# Nanobody substitutions against a streptococcal flavin reductase-like protein

The target is a flavin reductase-like domain-containing protein from Streptococcus, and its site combines strands, loops and a short helical stretch. Every structure and outcome here reflects a model's prediction of the interface rather than an experiment.

Target: MIGVVARENAAEQIKQYQKFTVNISDETSMLAMEQAGFISHQEKLERLGVHYEISERTQIPILDACPLVLDCRVDRIVEEDGICHIFAKILERLVAPELLDEKGHFKNQLFAPTYFMGDGYQRVYRYLDKRVDMKGSFIKKARKKDGKN

Starting nanobody: QVQLVESGGGLVQAGGSLRLSCAASGRTFSIIYMGWFRQAPGKEREFVAAINLGSGNTYYADSVKGRFTISRDNAKNTVYLQMNSLKPEDTAVYYCAASVSRLFELETGKRAKYWGQGTQVTVSS

Backbone model:
């Protein structure tokens, strides 16, 4: 599911075509992502020199610089309070080879997606902290403390 | 507006070595991946090797791993395929490919934008 402001061009295109792509960026693709956010069609991408190709499934531009793209088909749209809530099926996942191991498993430690995070005062991009905790490690630590008592 | 030119193909005996080159010219600054595919008569084109020109990361088909090495010379916009311990089943036309997409599909060559004319490699028994 994604939410799109109902009066924006993206919402109108999704309603018309019933298909869309989700372009997930990392830091290296952010220039292309910010440029695409100001551009609604193929002609503008070519004018700005942003590299793209057309998805065979959706006929919508995908950005060549992005490490992950989801090719989606709309199942239903719920419009409420000026937002279109778009529920969709993922038809295909396009993944940069550097994010996959030899068995086709996702290299979680190399995936650093960009998050737009803002409050009333800051409009910033953030990235995941590289710290990790294994599942169950917090319970394991607590058991060790009890065992010492 | 990128042209790819392969060279270095030929006839070689089993167990021998060859080095293929692929020189890129034109608007090469947008190329993210370069690689090699091969097609034997009556068979589908198959992936051999690829390299990310920025990071230097390399990728190999299982059938060539340990025998073939892909490398790059970014100053010359050229990639090389060093083929050692050649086998008769390596006989094919070898094609250079280039992608401007980070989403280049290694196994199929999908999203490769540019292809060379191919160079014949023949390995005799």
């Amino acid at each position: 599911m994604i939410g799109v402001v109902a009066r924006e061009n993206a919402a109108e295109q999704i309603k018309q075509y019933q298909k869309f792509t989700v372009n997930i960026s990392d830091e290296t693709s952010m220039l292309a992502m910010e440029q695409a956010g100001f551009i609604s069609h193929q002609e503008k991408l070519e004018r700005l020199g942003v590299h793209y190709e057309i998805s065979e499934r959706t006929q919508i531009p995908i950005l060549d610089a992005c490490p992950l793209v989801l090719d989606c088909r709309v199942d239903r749209i719920v419009e409420e309070d000026g937002i279109c809530h778009i529920f969709a099926k993922i038809l295909e996942r396009l993944v940069a080879p550097e994010l996959l191991d030899e068995k086709g498993h996702f290299k979680n430690q190399l995936f650093a997606p960009t998050y737009f995070m803002g409050d009333g005062y800051q409009r910033v991009y953030r990235y995941l902290d590289k710290r990790v905790d294994m599942k169950g490690s917090f319970i394991k630590k607590a058991r060790k403390k009890d065992g010492k008592n | 507006q990128v042209q790819l030119v392969e060279s270095g193909g030929g006839l070689v005996q089993a167990g021998g070595s060859l080095r293929l080159s692929c020189a890129a010219s034109g608007r090469t600054f947008s190329i993210i991946y370069m690689g090699w595919f091969r097609q034997a008569p009556g068979k589908e084109r198959e992936f051999v090797a690829a390299i990310n020109l920025g990071s230097g990361n390399t990728y190999y088909a299982d059938s060539v791993k340990g025998r073939f090495t892909i490398s790059r010379d970014n100053a010359k916009n050229t990639v090389y395929l060093q083929m050692n311990s050649l086998k008769p089943e390596d006989t094919a036309v070898y094609y250079c490919a280039a992608s401007v997409s980070r989403l280049f599909e290694l196994e199929t060559g999908k999203r490769a934008k540019y292809w060379g004319q191919g160079t014949q490699v023949t390995v005799s028994s």

Both chains are numbered sequentially, without antibody-specific conventions. Initially, binder Tyr33, Tyr59 and Leu106 rest against target Pro97, while binder Leu103 contacts target Pro67, Val69, Leu94 and Val95. Binder Arg102 forms salt bridges with target Asp26 and Glu98. All substitutions are in the binder.

## N52R, N57R and E105D

This candidate is predicted to weaken binding greatly relative to the start, and yields no reliable pose. In CDR2, Asn52 had no stable contact and Asn57 only grazed target Glu98. Asp105 retains the negative charge that sat near target Glu92. These contacts do not explain the loss.

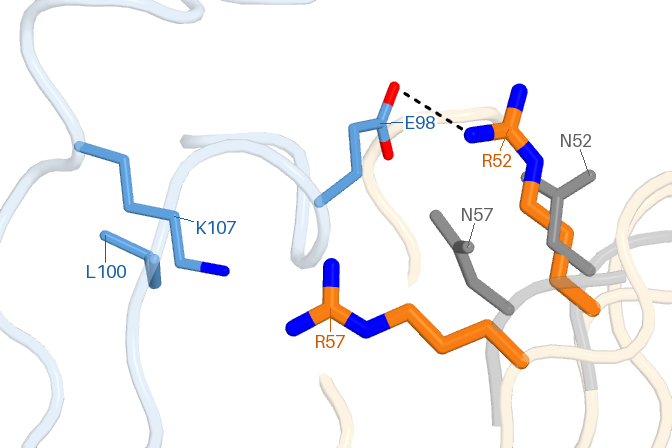
N57R and N52R near target Glu98, Leu100 and Lys107, with old side chains gray, new ones orange and target residues blue. Here and below, any dashes link polar atoms that lie close in one sampled model; a bond that most other predictions lack is treated as absent in the text.

## F104W, L106I, E107Y and G109R

Together these CDR3 substitutions are predicted to strengthen binding, and the candidate becomes the running best. The pose shifts. Trp104 lies against target Pro97, which Phe104 only brushed. Ile106 leaves Pro97 for target Arg93, Val95, Leu100 and Phe106. Trp104 and Ile106 also form backbone hydrogen bonds with target Val95 and Arg93, respectively, suggesting strand-like pairing.

Previously unengaged, position 107 now meets target Arg93, and position 109 hydrogen-bonds to the backbone of target Glu102. Binder Arg102 loses its Asp26 salt bridge, while binder Ser101 gains a hydrogen bond to target Glu53.

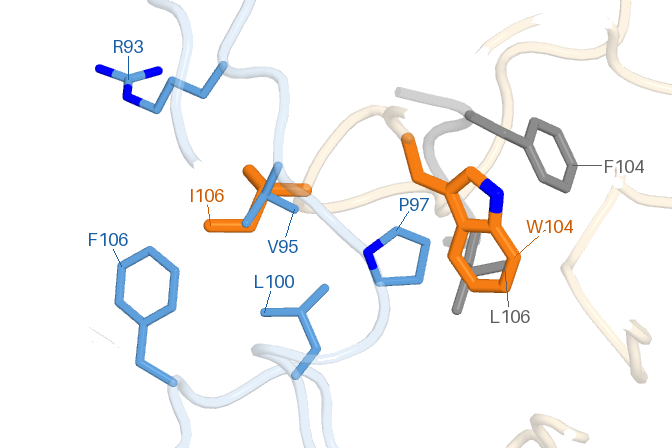
L106I and F104W beside target Arg93, Val95, Pro97, Leu100 and Phe106, with the old binder laid onto the new pose.

## S101P, L103F, Y107S and R109K

The combination is expected to reduce affinity sharply, with no dependable pose. Proline lacks the hydroxyl that Ser101 can offer target Glu53. Phenylalanine may crowd the space Leu103 fills among target Asp64, Val69, Leu94, Val95 and Ala96.

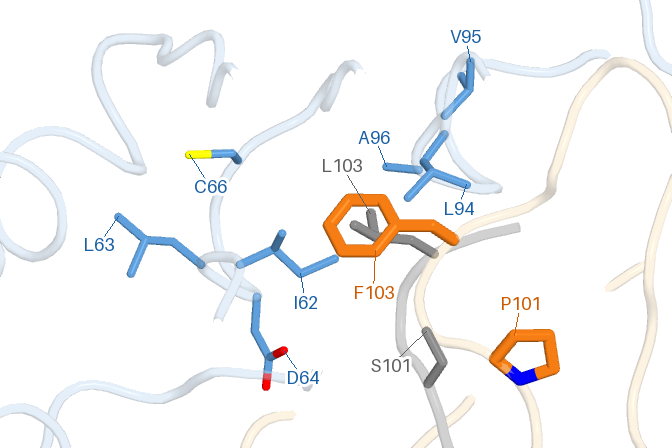
L103F and S101P with target Ile62, Asp64, Cys66, Leu94, Val95 and Ala96.

## F29S, E105N and I106G

This set is predicted to be strongly deleterious, leaving the pose unresolved. Phe29 had no lasting contact, and Glu105 lay against target Glu92. Glycine removes Ile106's hydrophobic packing and may loosen the backbone paired with target Arg93.

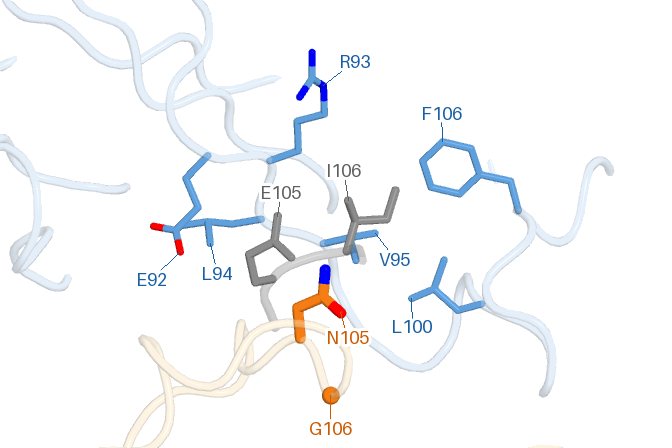
I106G and E105N laid onto the earlier pose, near target Glu92, Arg93, Val95, Leu100 and Phe106.

## V100T, E105N, I106G and R109G

Binding is predicted to weaken substantially, and the model cannot place the nanobody confidently. Val100 was not a stable contact. The glycines remove both Ile106's side chain and the arginine reaching toward target Glu102, plausibly leaving CDR3 poorly anchored.

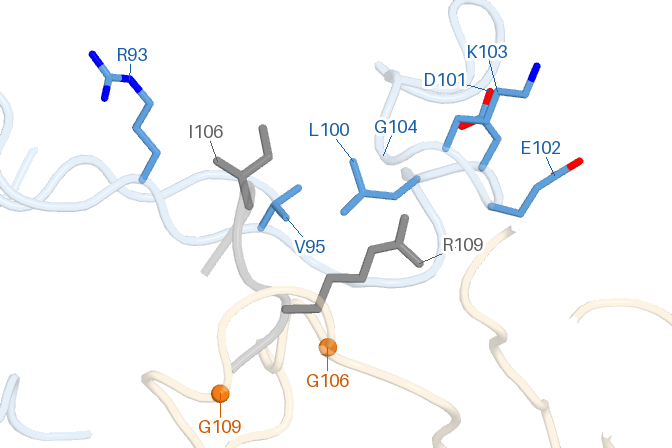
I106G and R109G laid onto the earlier pose, near target Arg93, Val95, Leu100 and Glu102.

## E105D, I106D and R111M

These substitutions are predicted to be very harmful, and no credible pose emerges. Asp106 puts a charge where isoleucine met hydrophobic target residues. Methionine cannot maintain Arg111's salt bridges to target Glu53 and Glu92, while Asp105 remains acidic.

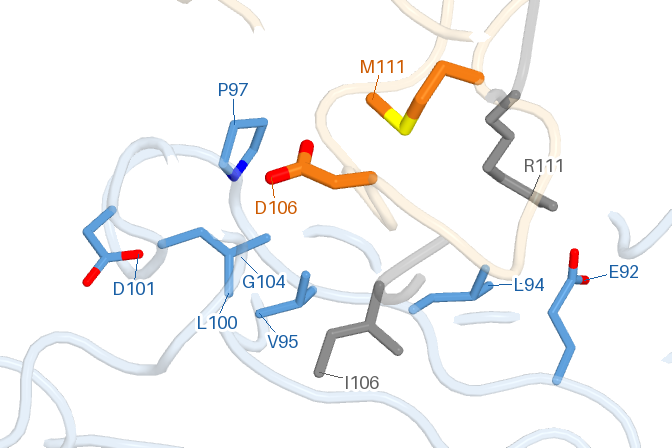
I106D and R111M laid onto the earlier pose, near target Glu92, Leu94, Val95 and Leu100.

## E105N, Y107E and R109G

Affinity is expected to fall steeply, with the binding geometry uncertain. Alongside the neutralized position 105, Tyr107's ring against target Arg93 and Arg109's side chain near target Glu102 disappear. Both positions revert to their starting residues, which may suit the shifted pose poorly.

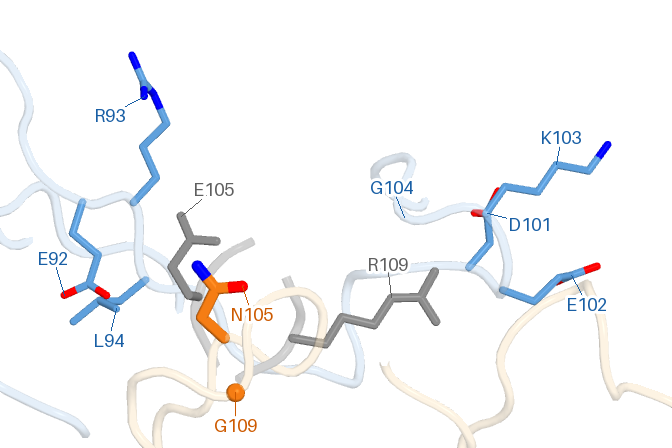
R109G and E105N laid onto the earlier pose, near target Glu92, Arg93 and Glu102.

## F29S, Y33F and E105N

This candidate is predicted to be beneficial and becomes the running best. Ser29 stays clear of the target, and Phe33 preserves the ring contact with target Pro97. Asn105 hydrogen-bonds to target Glu92, plausibly replacing repulsion between acids with attraction. F29S and E105N also appeared alongside I106G, so this result points toward the glycine as that earlier candidate's liability.

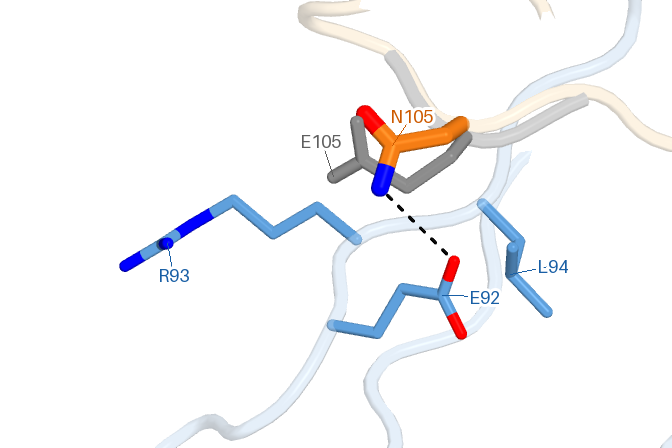
E105N beside target Glu92, Arg93 and Leu94.

## Y59L, Y107L, R111L and K113I

A large weakening of binding is predicted, without a trustworthy pose. Leucines replace the rings against target Pro97 and Arg93 and the charge paired with target Glu53. Lys113 only skimmed target Glu56. Hydrophobicity alone may not replace those shapes and charges.

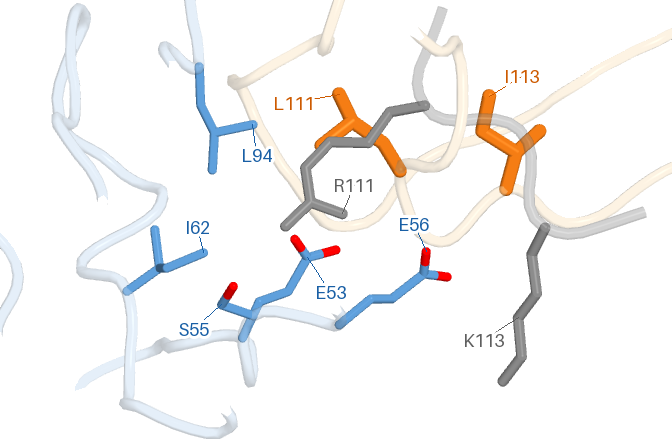
R111L and K113I near target Glu53, Ser55, Glu56, Ile62 and Leu94.

## Y59T, Y107R and R109Y

The model predicts a strongly deleterious effect and settles on no convincing pose. Thr59 offers less surface to target Pro97, and Arg107 could repel target Arg93. Tyr109 replaces an arginine that touched target Leu100 and bonded to the Glu102 backbone.

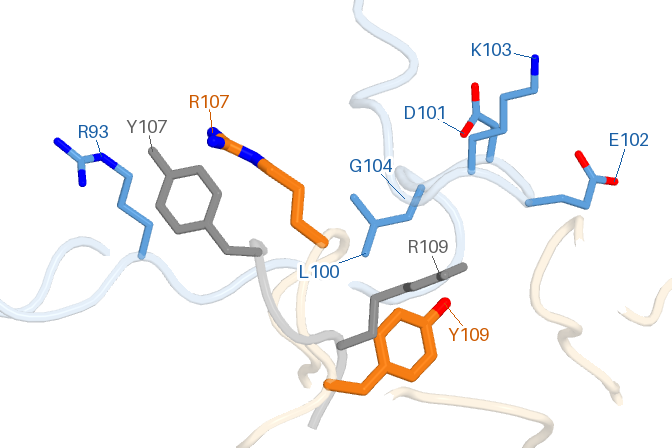
R109Y and Y107R laid onto the earlier pose, near target Arg93, Leu100 and Glu102.

## R102L, L103R and I106D

This combination is expected to reduce affinity severely, leaving no reliable placement. Leu102 replaces an arginine lying against target His51 and Asp64. Arg103 and Asp106 introduce charges into largely hydrophobic contacts around target Val95, where burial would probably be costly.

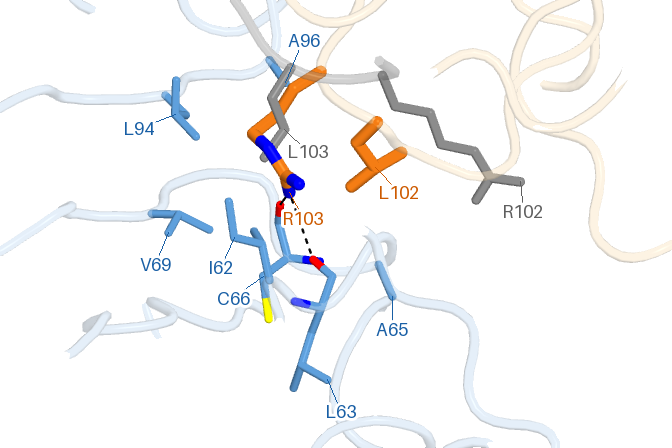
L103R and R102L near target Ile62, Cys66, Val69, Leu94 and Ala96.

## W104R, Y107H and R111V

These changes are predicted to be highly harmful, and the pose is undetermined. Arg104 removes the broad ring against target Pro97, His107 offers target Arg93 a smaller ring, and Val111 cannot form a salt bridge with target Glu53. Any of these could contribute.

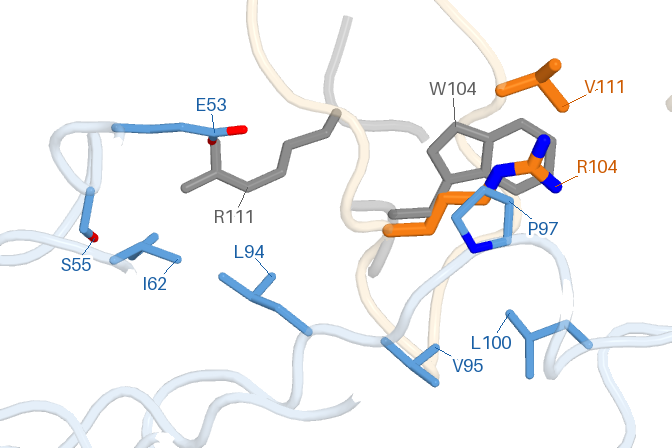
W104R and R111V near target Glu53, Leu94, Val95 and Pro97.

## L103Y, W104V, I106L and Y107E

The candidate is predicted to weaken binding markedly, with no well-supported pose. Tyr103 may be too bulky beside target Val69 and Leu94, and Val104 too small to cover target Pro97. Positions 106 and 107, which contacted target Arg93, return to their starting residues.

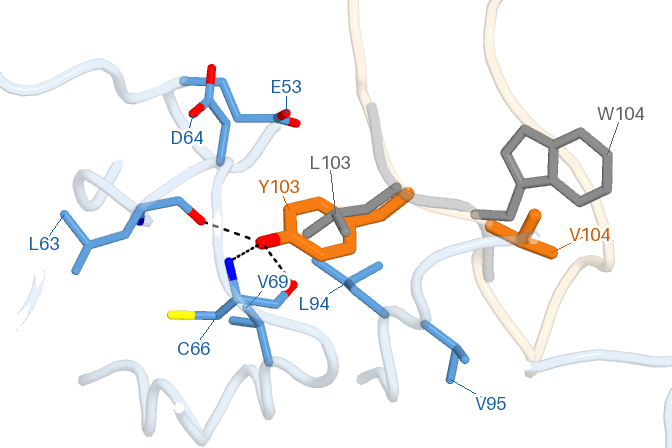
L103Y and W104V near target Asp64, Cys66, Val69, Leu94 and Val95.

## I32Y, S55D and K110I

This set is expected to enhance affinity and becomes the running best. None of the replaced residues had a stable contact in the preceding design, and of the new ones only Tyr32 grazes the target, at His51. Binder Arg102 gains a hydrogen bond to His51, while binder Arg109 loses contact with target Leu100. The gain may be indirect, as the contacts explain little.

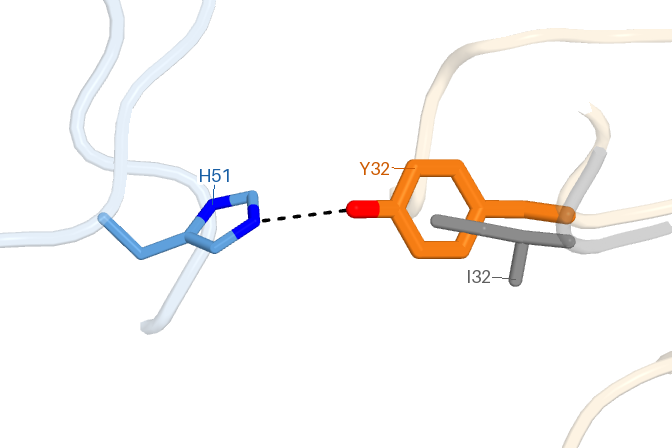
I32Y beside target His51.

## Y59I, N105D and R111Y

The substitutions are predicted to be strongly deleterious, so the running best stands. Ile59 loses target Pro97. Asp105 touches target Leu94 but replaces the hydrogen bond to target Glu92 with like-charge proximity. Tyr111 hydrogen-bonds to target Ser55, Glu92 and the Glu56 backbone, but gives up the salt bridges to Glu53 and Glu92.

Elsewhere, binder Arg102 gains bonds to target Asp64 and Glu98, while binder Asp62 disengages from target Glu102 and Lys103. The new contacts apparently do not offset the losses.

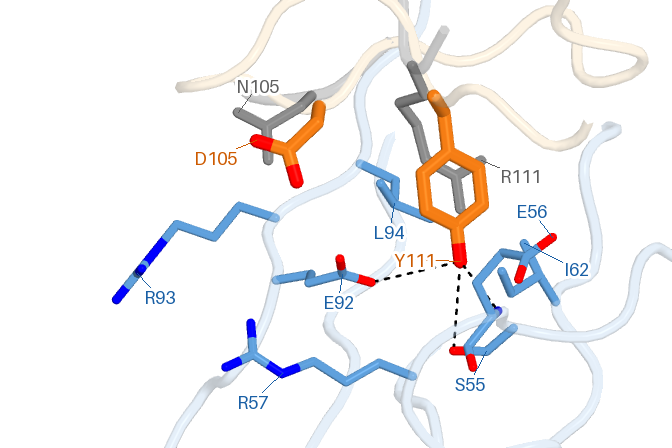
R111Y and N105D near target Ser55, Glu56, Glu92 and Leu94.

## Final design and target preferences

The best design overall carries F29S, I32Y, Y33F, S55D, F104W, E105N, L106I, E107Y, G109R and K110I. It is predicted to bind far more strongly than the start, with moderate confidence in its interface.

Final nanobody: QVQLVESGGGLVQAGGSLRLSCAASGRTSSIYFMGWFRQAPGKEREFVAAINLGDGNTYYADSVKGRFTISRDNAKNTVYLQMNSLKPEDTAVYYCAASVSRLWNIYTRIRAKYWGQGTQVTVSS

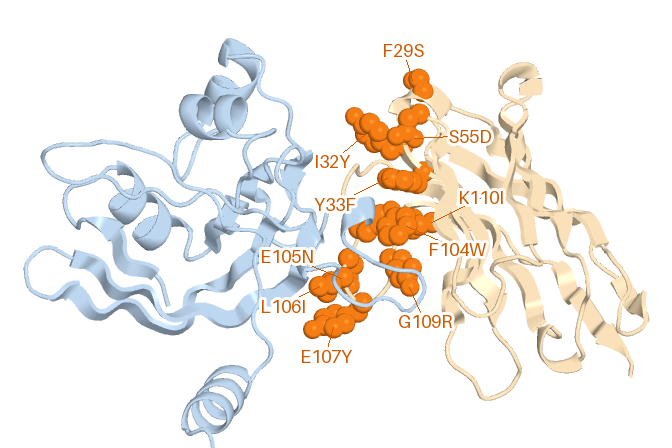
The final complex, with the target pale blue, the binder pale orange and side chains differing from the start as orange spheres.

Because substitutions came in groups, individual preferences remain inferences. The predictions favor a CDR3 paired with the target backbone at Arg93 and Val95, with aliphatic Leu103 and Ile106 covering the neighboring hydrophobic surface. Binder Phe33, Tyr59 and Trp104 supply rings against target Pro97.

Around this core, the predictions favor hydrogen-bond donors and positive charges. Binder Ser101 and Arg111 engage target Glu53, binder Asn105 and Arg111 engage target Glu92, and binder Arg102 meets target His51. Binder Arg109 and framework residues Asp62 and Lys65 hold target Glu102. Tyr107 is not among the final contacts, although every candidate replacing it fares worse.

The predictions disfavor an acid at binder position 105, bulky or charged replacements at 103, glycine or aspartate at 106, and loss of the rings at 59 and 104 or the arginines at 109 and 111.